# Shaping a minibinder for a bacterial HhH-GPD protein

The starting design is a 71-residue minibinder that rests its second and third helices, and the loop between them, against the N-terminal region of a bacterial HhH-GPD domain-containing protein.

Target sequence: MWIPPKSPYDLLQERYWPNDWKILIVCLMLNQTSRKQVEPMIERFFDKWPTASDAAFADEEEMREVVKSLGMYNRRVKTIKNMSNQYLSGFENAKELYGCGKYADDAYRIFMKGDWQDVEPNDQALNKYHDWLKEENNVSV

Starting binder sequence: SDTLDLEGYTEAEQAKIVGDEIMAIAKEVDIDEQQVRDRLEGMPLDDRKIFYKMMMKERRKVLRERAASGQ

This is the structural model for those sequences.
Amino acid sequence: MWIPPKSPYDLLQERYWPNDWKILIVCLMLNQTSRKQVEPMIERFFDKWPTASDAAFADEEEMREVVKSLGMYNRRVKTIKNMSNQYLSGFENAKELYGCGKYADDAYRIFMKGDWQDVEPNDQALNKYHDWLKEENNVSV
Amino acid sequence: SDTLDLEGYTEAEQAKIVGDEIMAIAKEVDIDEQQVRDRLEGMPLDDRKIFYKMMMKERRKVLRERAASGQ
Repeated sequence: MWIPPKSPYDLLQERYWPNDWKILIVCLMLNQTSRKQVEPMIERFFDKWPTASDAAFADEEEMREVVKSLGMYNRRVKTIKNMSNQYLSGFENAKELYGCGKYADDAYRIFMKGDWQDVEPNDQALNKYHDWLKEENNVSV
Repeated sequence: SDTLDLEGYTEAEQAKIVGDEIMAIAKEVDIDEQQVRDRLEGMPLDDRKIFYKMMMKERRKVLRERAASGQ
């Protein structure tokens, strides 16, 4: 069983383990944004839509208002609802899901699958976590 | 069943009950108790319920493996 350790970097994805859908939502929100933009609004998002089903069936106008501060909010609403619908149908790899590419797949492998050793993140925050995880395992030997 | 009877408890009490059951499973199946404890810290009830289901799945796997090996 893979339990990703908490790091000193406190990535947003760390906060939502073991909830894989919430981790994927965080990845979608961080697309072309920053942690500083996402962190103030993400808990309000999950308060309104705590599950993939809630998000998939959410009122689009209501969701637009919550994600408006991130920009590109029409596109974000579409992406969130489509990803959430696909999530409910099941998947093997995060790349199968609408709006999920290398960044989301790397995060999913690191935090959920546990096959982190084969992951080579391009994202700076994921790289910090990944490098820290390598050091922790070398010290534990 | 993979569900705990939590009826009649407050949300805080339910979170404690679920956390205690997760810790008991970790001990039973030899999962690192400190890693589990670190993860439970600050974890809200709904996420604890997800974690509990994962722990119950792991418990069933381990007990099946022990039975097959004569343990």

Binder helix 2 follows the target's opening loop around Ile3, Pro4 and Lys6. Helix 3 meets target Met1, Trp17, Pro18 and Asn19, while Met43, in the binder's connecting loop, leans on target Trp17 and Pro18. Every structure and binding outcome described here is computed rather than measured.

Each mutant is made from the best binder so far, called the reference, and compared with it. The starting design is the first reference.

## Helix 2 and its neighbours along the target's N-terminus

What does Val36Leu do in binder helix 2?

Prediction: The mutant ranks worse and is set aside. Valine and leucine both only graze target Ile3. Binder Asp47 gains a salt bridge to target Lys22, while binder Met43 loses target Trp17, a loss that may outweigh the gains.

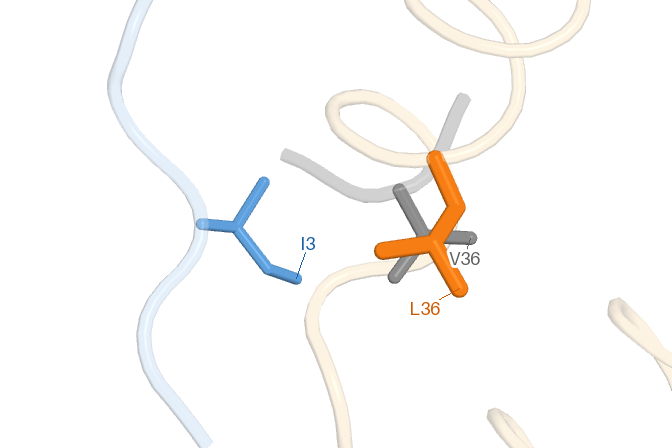
Val36Leu beside target Ile3, with the old side chain in gray, the new one in orange and the target in blue. Here and below, any dashes link polar atoms that lie close in one sampled model; only those that persist from model to model count as bonds in the text.

How does Gln35Arg/Asp47Asn fare?

Prediction: It is favored by the calculation and becomes the reference. Gln35 only brushes target Ile3, whereas arginine hydrogen-bonds to that residue's backbone and lies against both Ile3 and Pro5. In helix 3, position 47 trades a hydrogen bond to target Asn19 for contact with Pro18. Either mutation could supply the gain.

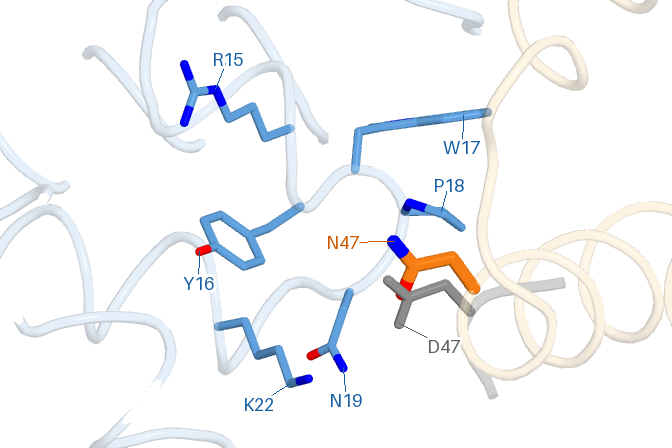
Asp47Asn with target residues Arg15 through Asn19 and Lys22.

What follows from Arg35His/Met43Leu/Glu58Asp?

Prediction: Computed binding goes down. His35 keeps arginine's contacts, and Asp58 still reaches target Met1. Leu43, however, loses target Pro18 and scarcely reaches Trp17, and binder Arg39 comes close to the similarly charged target Lys6. Looser packing and repulsion are both plausible causes.

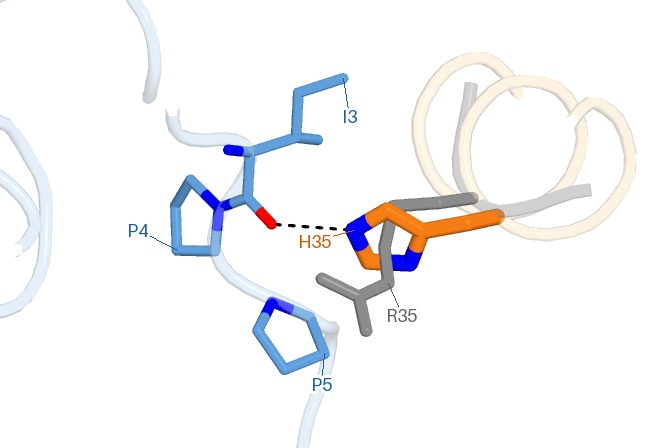
Arg35His beside target Ile3, Pro4 and Pro5.

How does the binder respond to Val36Ile/Met55Asp?

Prediction: The mutant ranks far worse. It cannot be placed reliably on the target, so its contacts are unknown. In the reference, Met55 of helix 3 lies against target Met1. A carboxylate probably suits that nonpolar partner poorly, though Val36Ile may contribute.

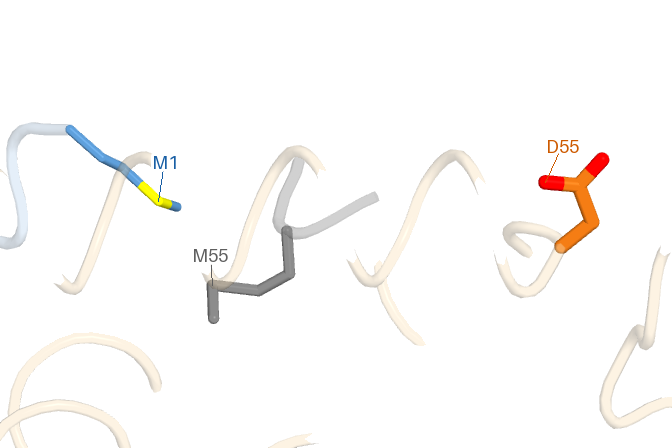
Met55Asp near target Met1, with the mutant laid onto the reference's pose.

What happens with Ile31Phe/Val36Phe/Arg39His?

Prediction: The calculation strongly disfavors it. Phe31 and Phe36 make fuller contact with target Met1 and Ile3, respectively. His39 keeps arginine's hydrogen bond to the backbone of target Pro4 but loses the one to Glu14. Binder Asp38 and Glu41 also lose their backbone hydrogen bonds to target Lys6, and Met43 leaves target Trp17. The added rings may gain local contact at the expense of the wider fit.

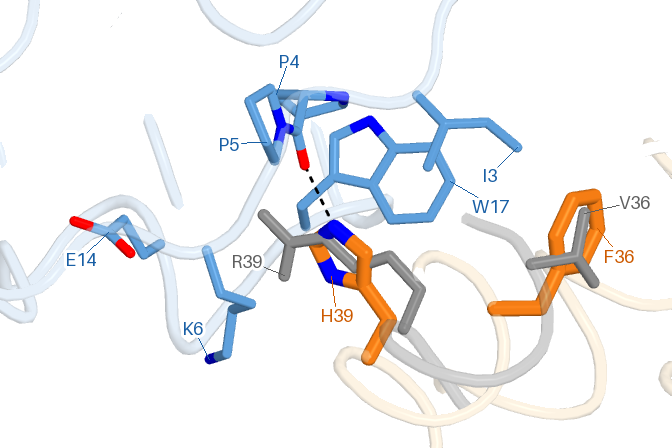
Arg39His and Val36Phe among target Ile3, Pro4, Lys6, Glu14 and Trp17.

## Nonpolar contacts around the target's prolines

Does Ile50Leu, in helix 3, change the ranking?

Prediction: It ranks about the same, and Ile50 stays. Isoleucine touches target Pro18 and Asn19, while its isomer keeps only Asn19. This particular contact with the proline appears dispensable.

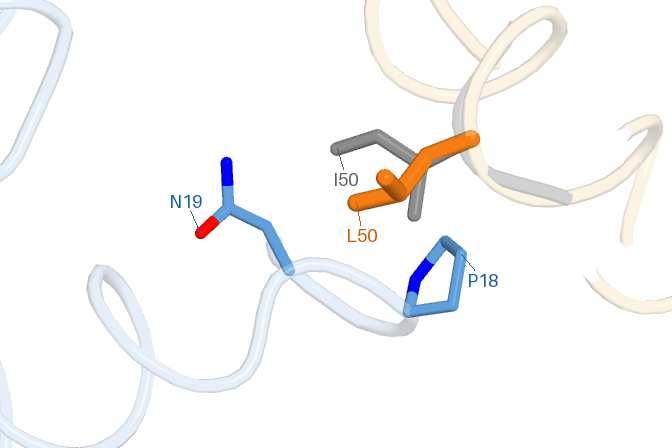
Ile50Leu beside target Pro18 and Asn19.

What is the effect of Arg35Leu?

Prediction: Computed binding is essentially unchanged, and Arg35 stays. Leucine cannot hydrogen-bond through its side chain to the backbone of target Ile3, but it still covers Ile3 and Pro5. Nonpolar contact may therefore be much of what this position offers.

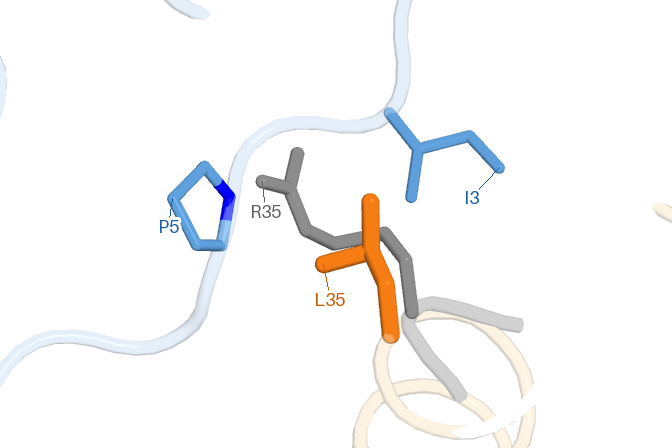
Arg35Leu beside target Ile3 and Pro5.

Where does Ile50Phe/Glu58Ser rank?

Prediction: It ranks far worse than the reference. Both positions keep their target partners, Pro18 and Asn19 for Phe50 and Met1 for Ser58. Elsewhere, despite some gains, binder Met43, Asn47 and Phe51 lose target Trp17, Pro18 and Ile3, respectively. The bulky ring may shift helix 3, but its effect cannot be separated from the serine's.

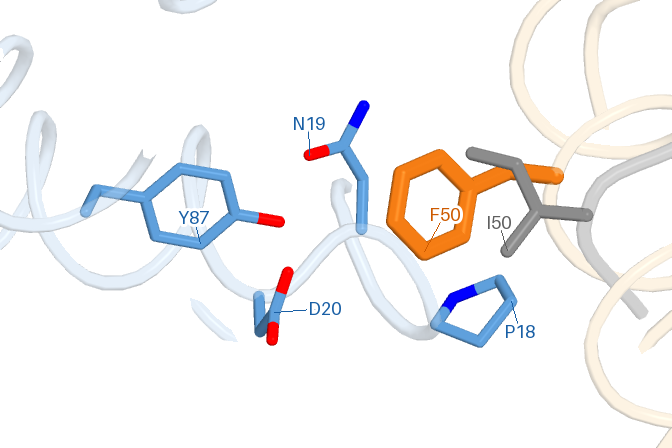
Ile50Phe with target Pro18, Asn19, Asp20 and Tyr87.

What does Ile50Met/Phe51Trp do to the same helix?

Prediction: The predicted effect is neutral, and neither mutation is kept. Flexible Met50 preserves the contacts with target Pro18 and Asn19. Trp51 retains target Ile3 and Trp17 while exchanging Met1 for Pro18, apparently an even trade.

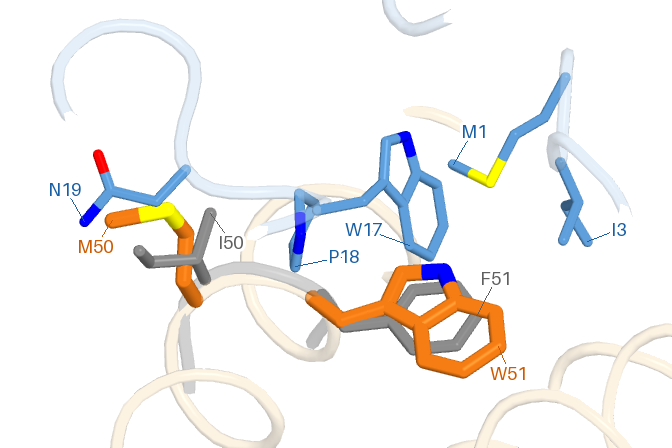
Phe51Trp and Ile50Met with target Met1, Ile3, Trp17, Pro18 and Asn19.

## The surroundings of target Trp17 and the length of helix 3

How does Arg39Gln, in helix 2, compare?

Prediction: Computed binding goes up, and this mutant becomes the reference. Glutamine keeps the hydrogen bond to the backbone of target Pro4 and the contacts with Lys6 and Trp17, while giving up Ile3 and the bond to Glu14. Removing a positive charge beside target Lys6 may more than repay those losses.

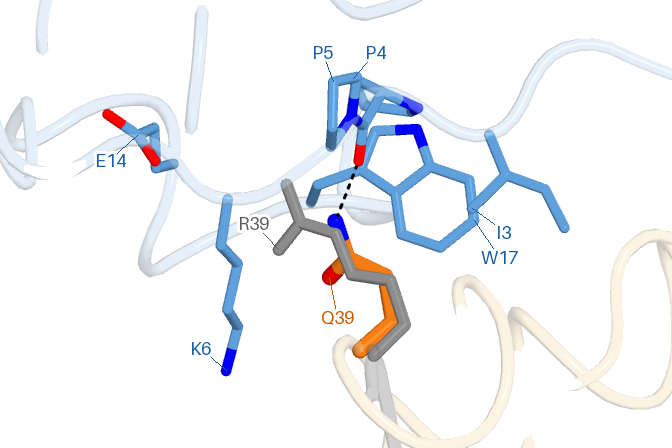
Arg39Gln among target Ile3, Pro4, Lys6, Glu14 and Trp17.

What comes of Arg59Lys/Ala67Arg/Ser69Ala, toward the end of helix 3?

Prediction: The predicted effect is positive, and all three mutations join the reference. None of these positions touches the target steadily, before or after, so the contacts do not explain the gain.

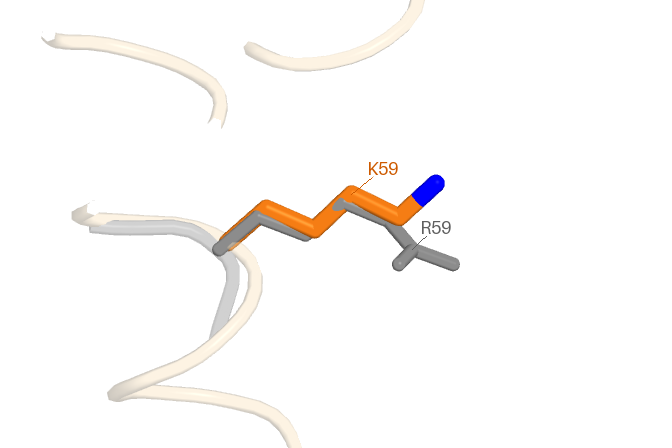
Arg59Lys, with no target residue close enough to be drawn.

How does Met54Val/Met55Leu fare?

Prediction: The pair is disfavored. Met54 spans target Met1, Trp17 and Pro18, but the shorter valine reaches only Met1. Leu55 keeps its contact with target Met1, and binder Gln39 loses target Lys6. Reduced reach at position 54 is a likely cause, although it is not tested alone.

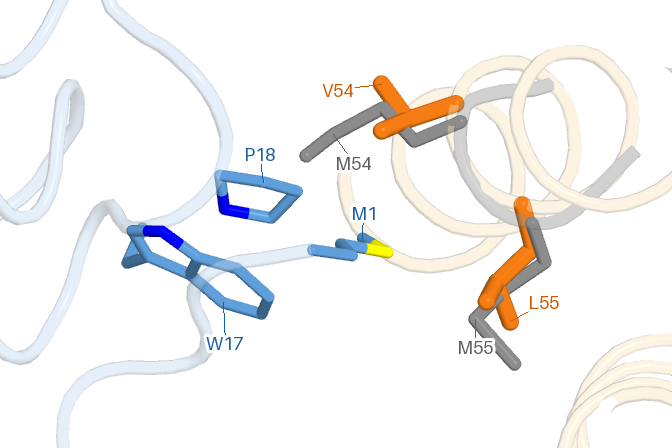
Met54Val and Met55Leu with target Met1, Trp17 and Pro18.

What is the result of Gln39Lys/Met43Gln?

Prediction: Computed binding goes down sharply. Lys39 hydrogen-bonds to the target backbone at Glu14 as well as Pro4. Gln43 bonds to the backbone of target Trp17 but gives up methionine's packing against Trp17 and Pro18. Binder Asp46 gains a salt bridge to target Lys22, yet Asp38 and Glu41 lose their backbone bonds to target Lys6. The new polar links seem a poor return for lost packing and a restored positive charge at position 39.

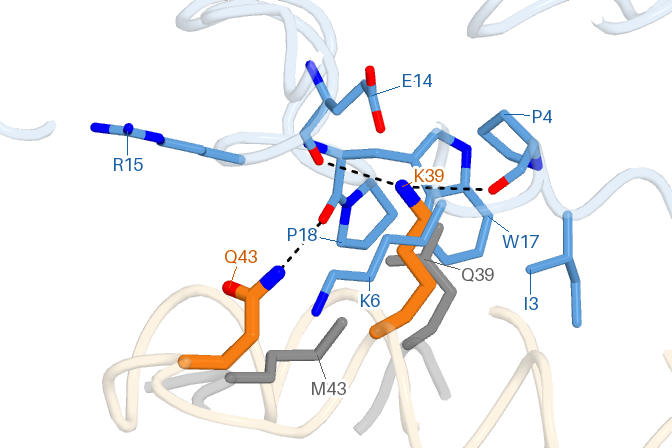
Gln39Lys and Met43Gln with target Pro4, Lys6, Glu14, Trp17 and Pro18.

## Contacts around target Ile3 and Lys6

What does the calculation make of Ile31Val/Asn47Ile?

Prediction: This mutant ranks worse. Val31, in the loop before helix 2, settles against target Ile3, but Ile47 only skims target Trp17 and Pro18, where asparagine rests against the proline. Binder Met43 loses both of those partners, and Phe51 loses target Ile3. A more hydrophobic side chain does not guarantee closer packing.

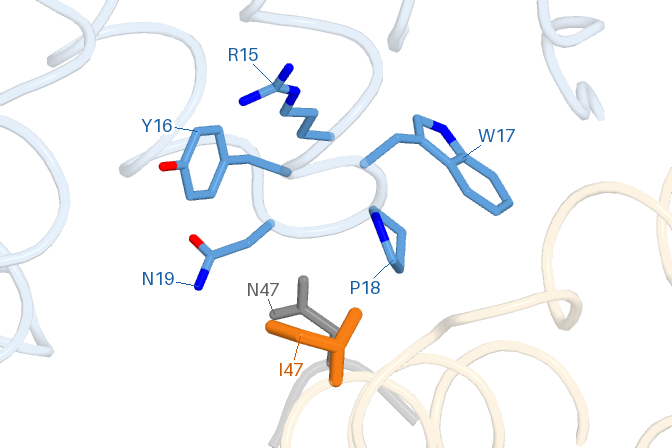
Asn47Ile beside target residues Arg15 through Asn19.

Which way does Arg35Asn/Asp38Glu move the design?

Prediction: The predicted effect is negative. Asn35 keeps the hydrogen bond and contact with target Ile3 but no longer reaches Pro5. Glu38 has only slight contact with target Lys6, in place of a backbone hydrogen bond. Either loss could matter.

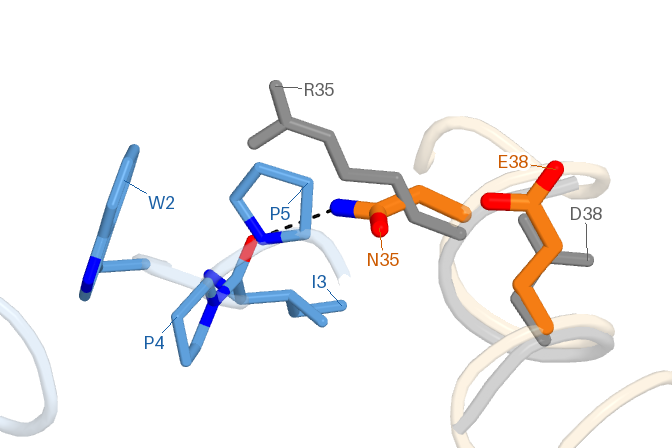
Arg35Asn and Asp38Glu with target Trp2, Ile3, Pro4 and Pro5.

What happens with Ile31Leu?

Prediction: The ranking holds roughly level, and Ile31 stays. Leucine rests against target Met1, whereas isoleucine only brushes Met1 and Ile3. Closer contact from this loop seems to add little.

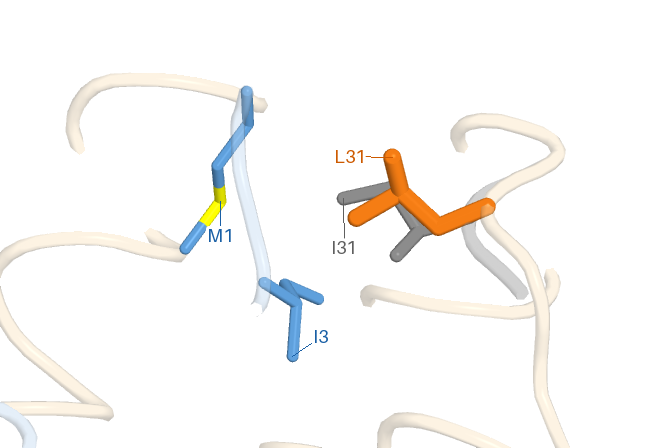
Ile31Leu beside target Met1 and Ile3.

How does Val36Leu/Gln39Asp compare?

Prediction: It is strongly disfavored, and no dependable bound arrangement emerges from which to read contacts. Aspartate is shorter than glutamine and lacks its side-chain donor for the backbone of target Pro4, which may be costly. Val36Leu, already disfavored alone in the starting design, may share the responsibility.

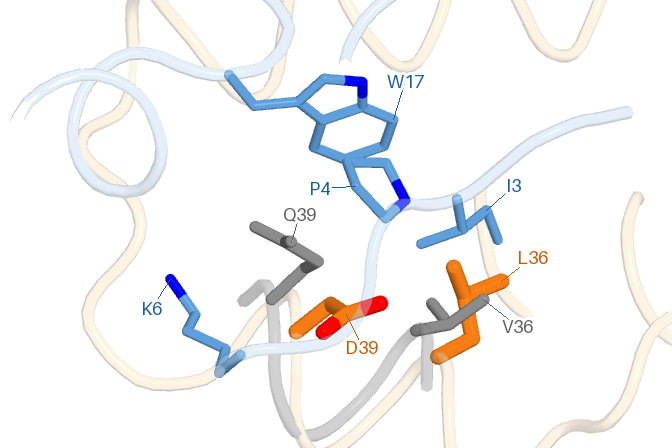
Gln39Asp and Val36Leu with target Ile3, Pro4, Lys6 and Trp17.

## The whole interface

The best design carries Gln35Arg/Arg39Gln/Asp47Asn/Arg59Lys/Ala67Arg/Ser69Ala. It ranks far better than the start, and its interface is predicted with confidence.

Final binder sequence: SDTLDLEGYTEAEQAKIVGDEIMAIAKEVDIDEQRVRDQLEGMPLDNRKIFYKMMMKEKRKVLRERRAAGQ

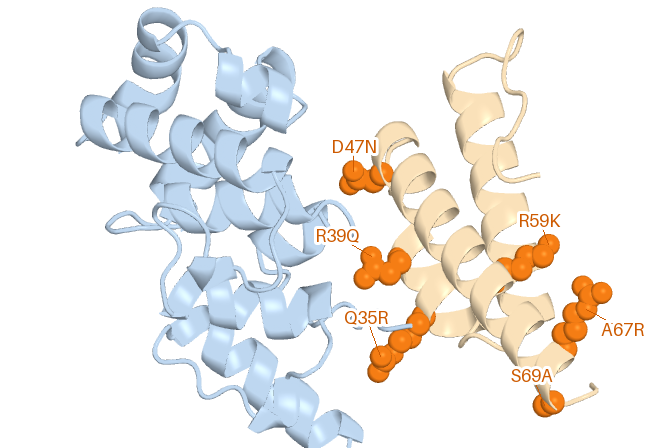
The final complex, with the target in pale blue, the binder in pale orange and side chains that differ from the start as orange spheres.

Along the target's opening loop, the predictions favor a side chain at binder position 35 that reaches both target Ile3 and Pro5, as arginine and leucine do. At position 39 they favor glutamine, a neutral hydrogen-bond donor to the backbone of target Pro4, and the only improvement traced to a single mutation. Binder Asp38 and Glu41 add backbone hydrogen bonds to target Lys6.

Over target Met1, Trp17 and Pro18, the favored surface is largely nonpolar: long, flexible methionines at binder positions 43, 54 and 55, an aromatic ring at 51, and isoleucine, leucine or methionine at 50. Binder Asn47 and Glu58 complete this face.

The predictions argue against enlarging Val36, charging position 39, replacing the interface methionines with shorter or polar residues, and pairing a ring at 50 with serine at 58. Most of these warnings come from combined mutations, so individual blame is uncertain. Overall, the calculation favors preserving the methionine packing and the backbone bonds to target Lys6 over adding contacts that displace them.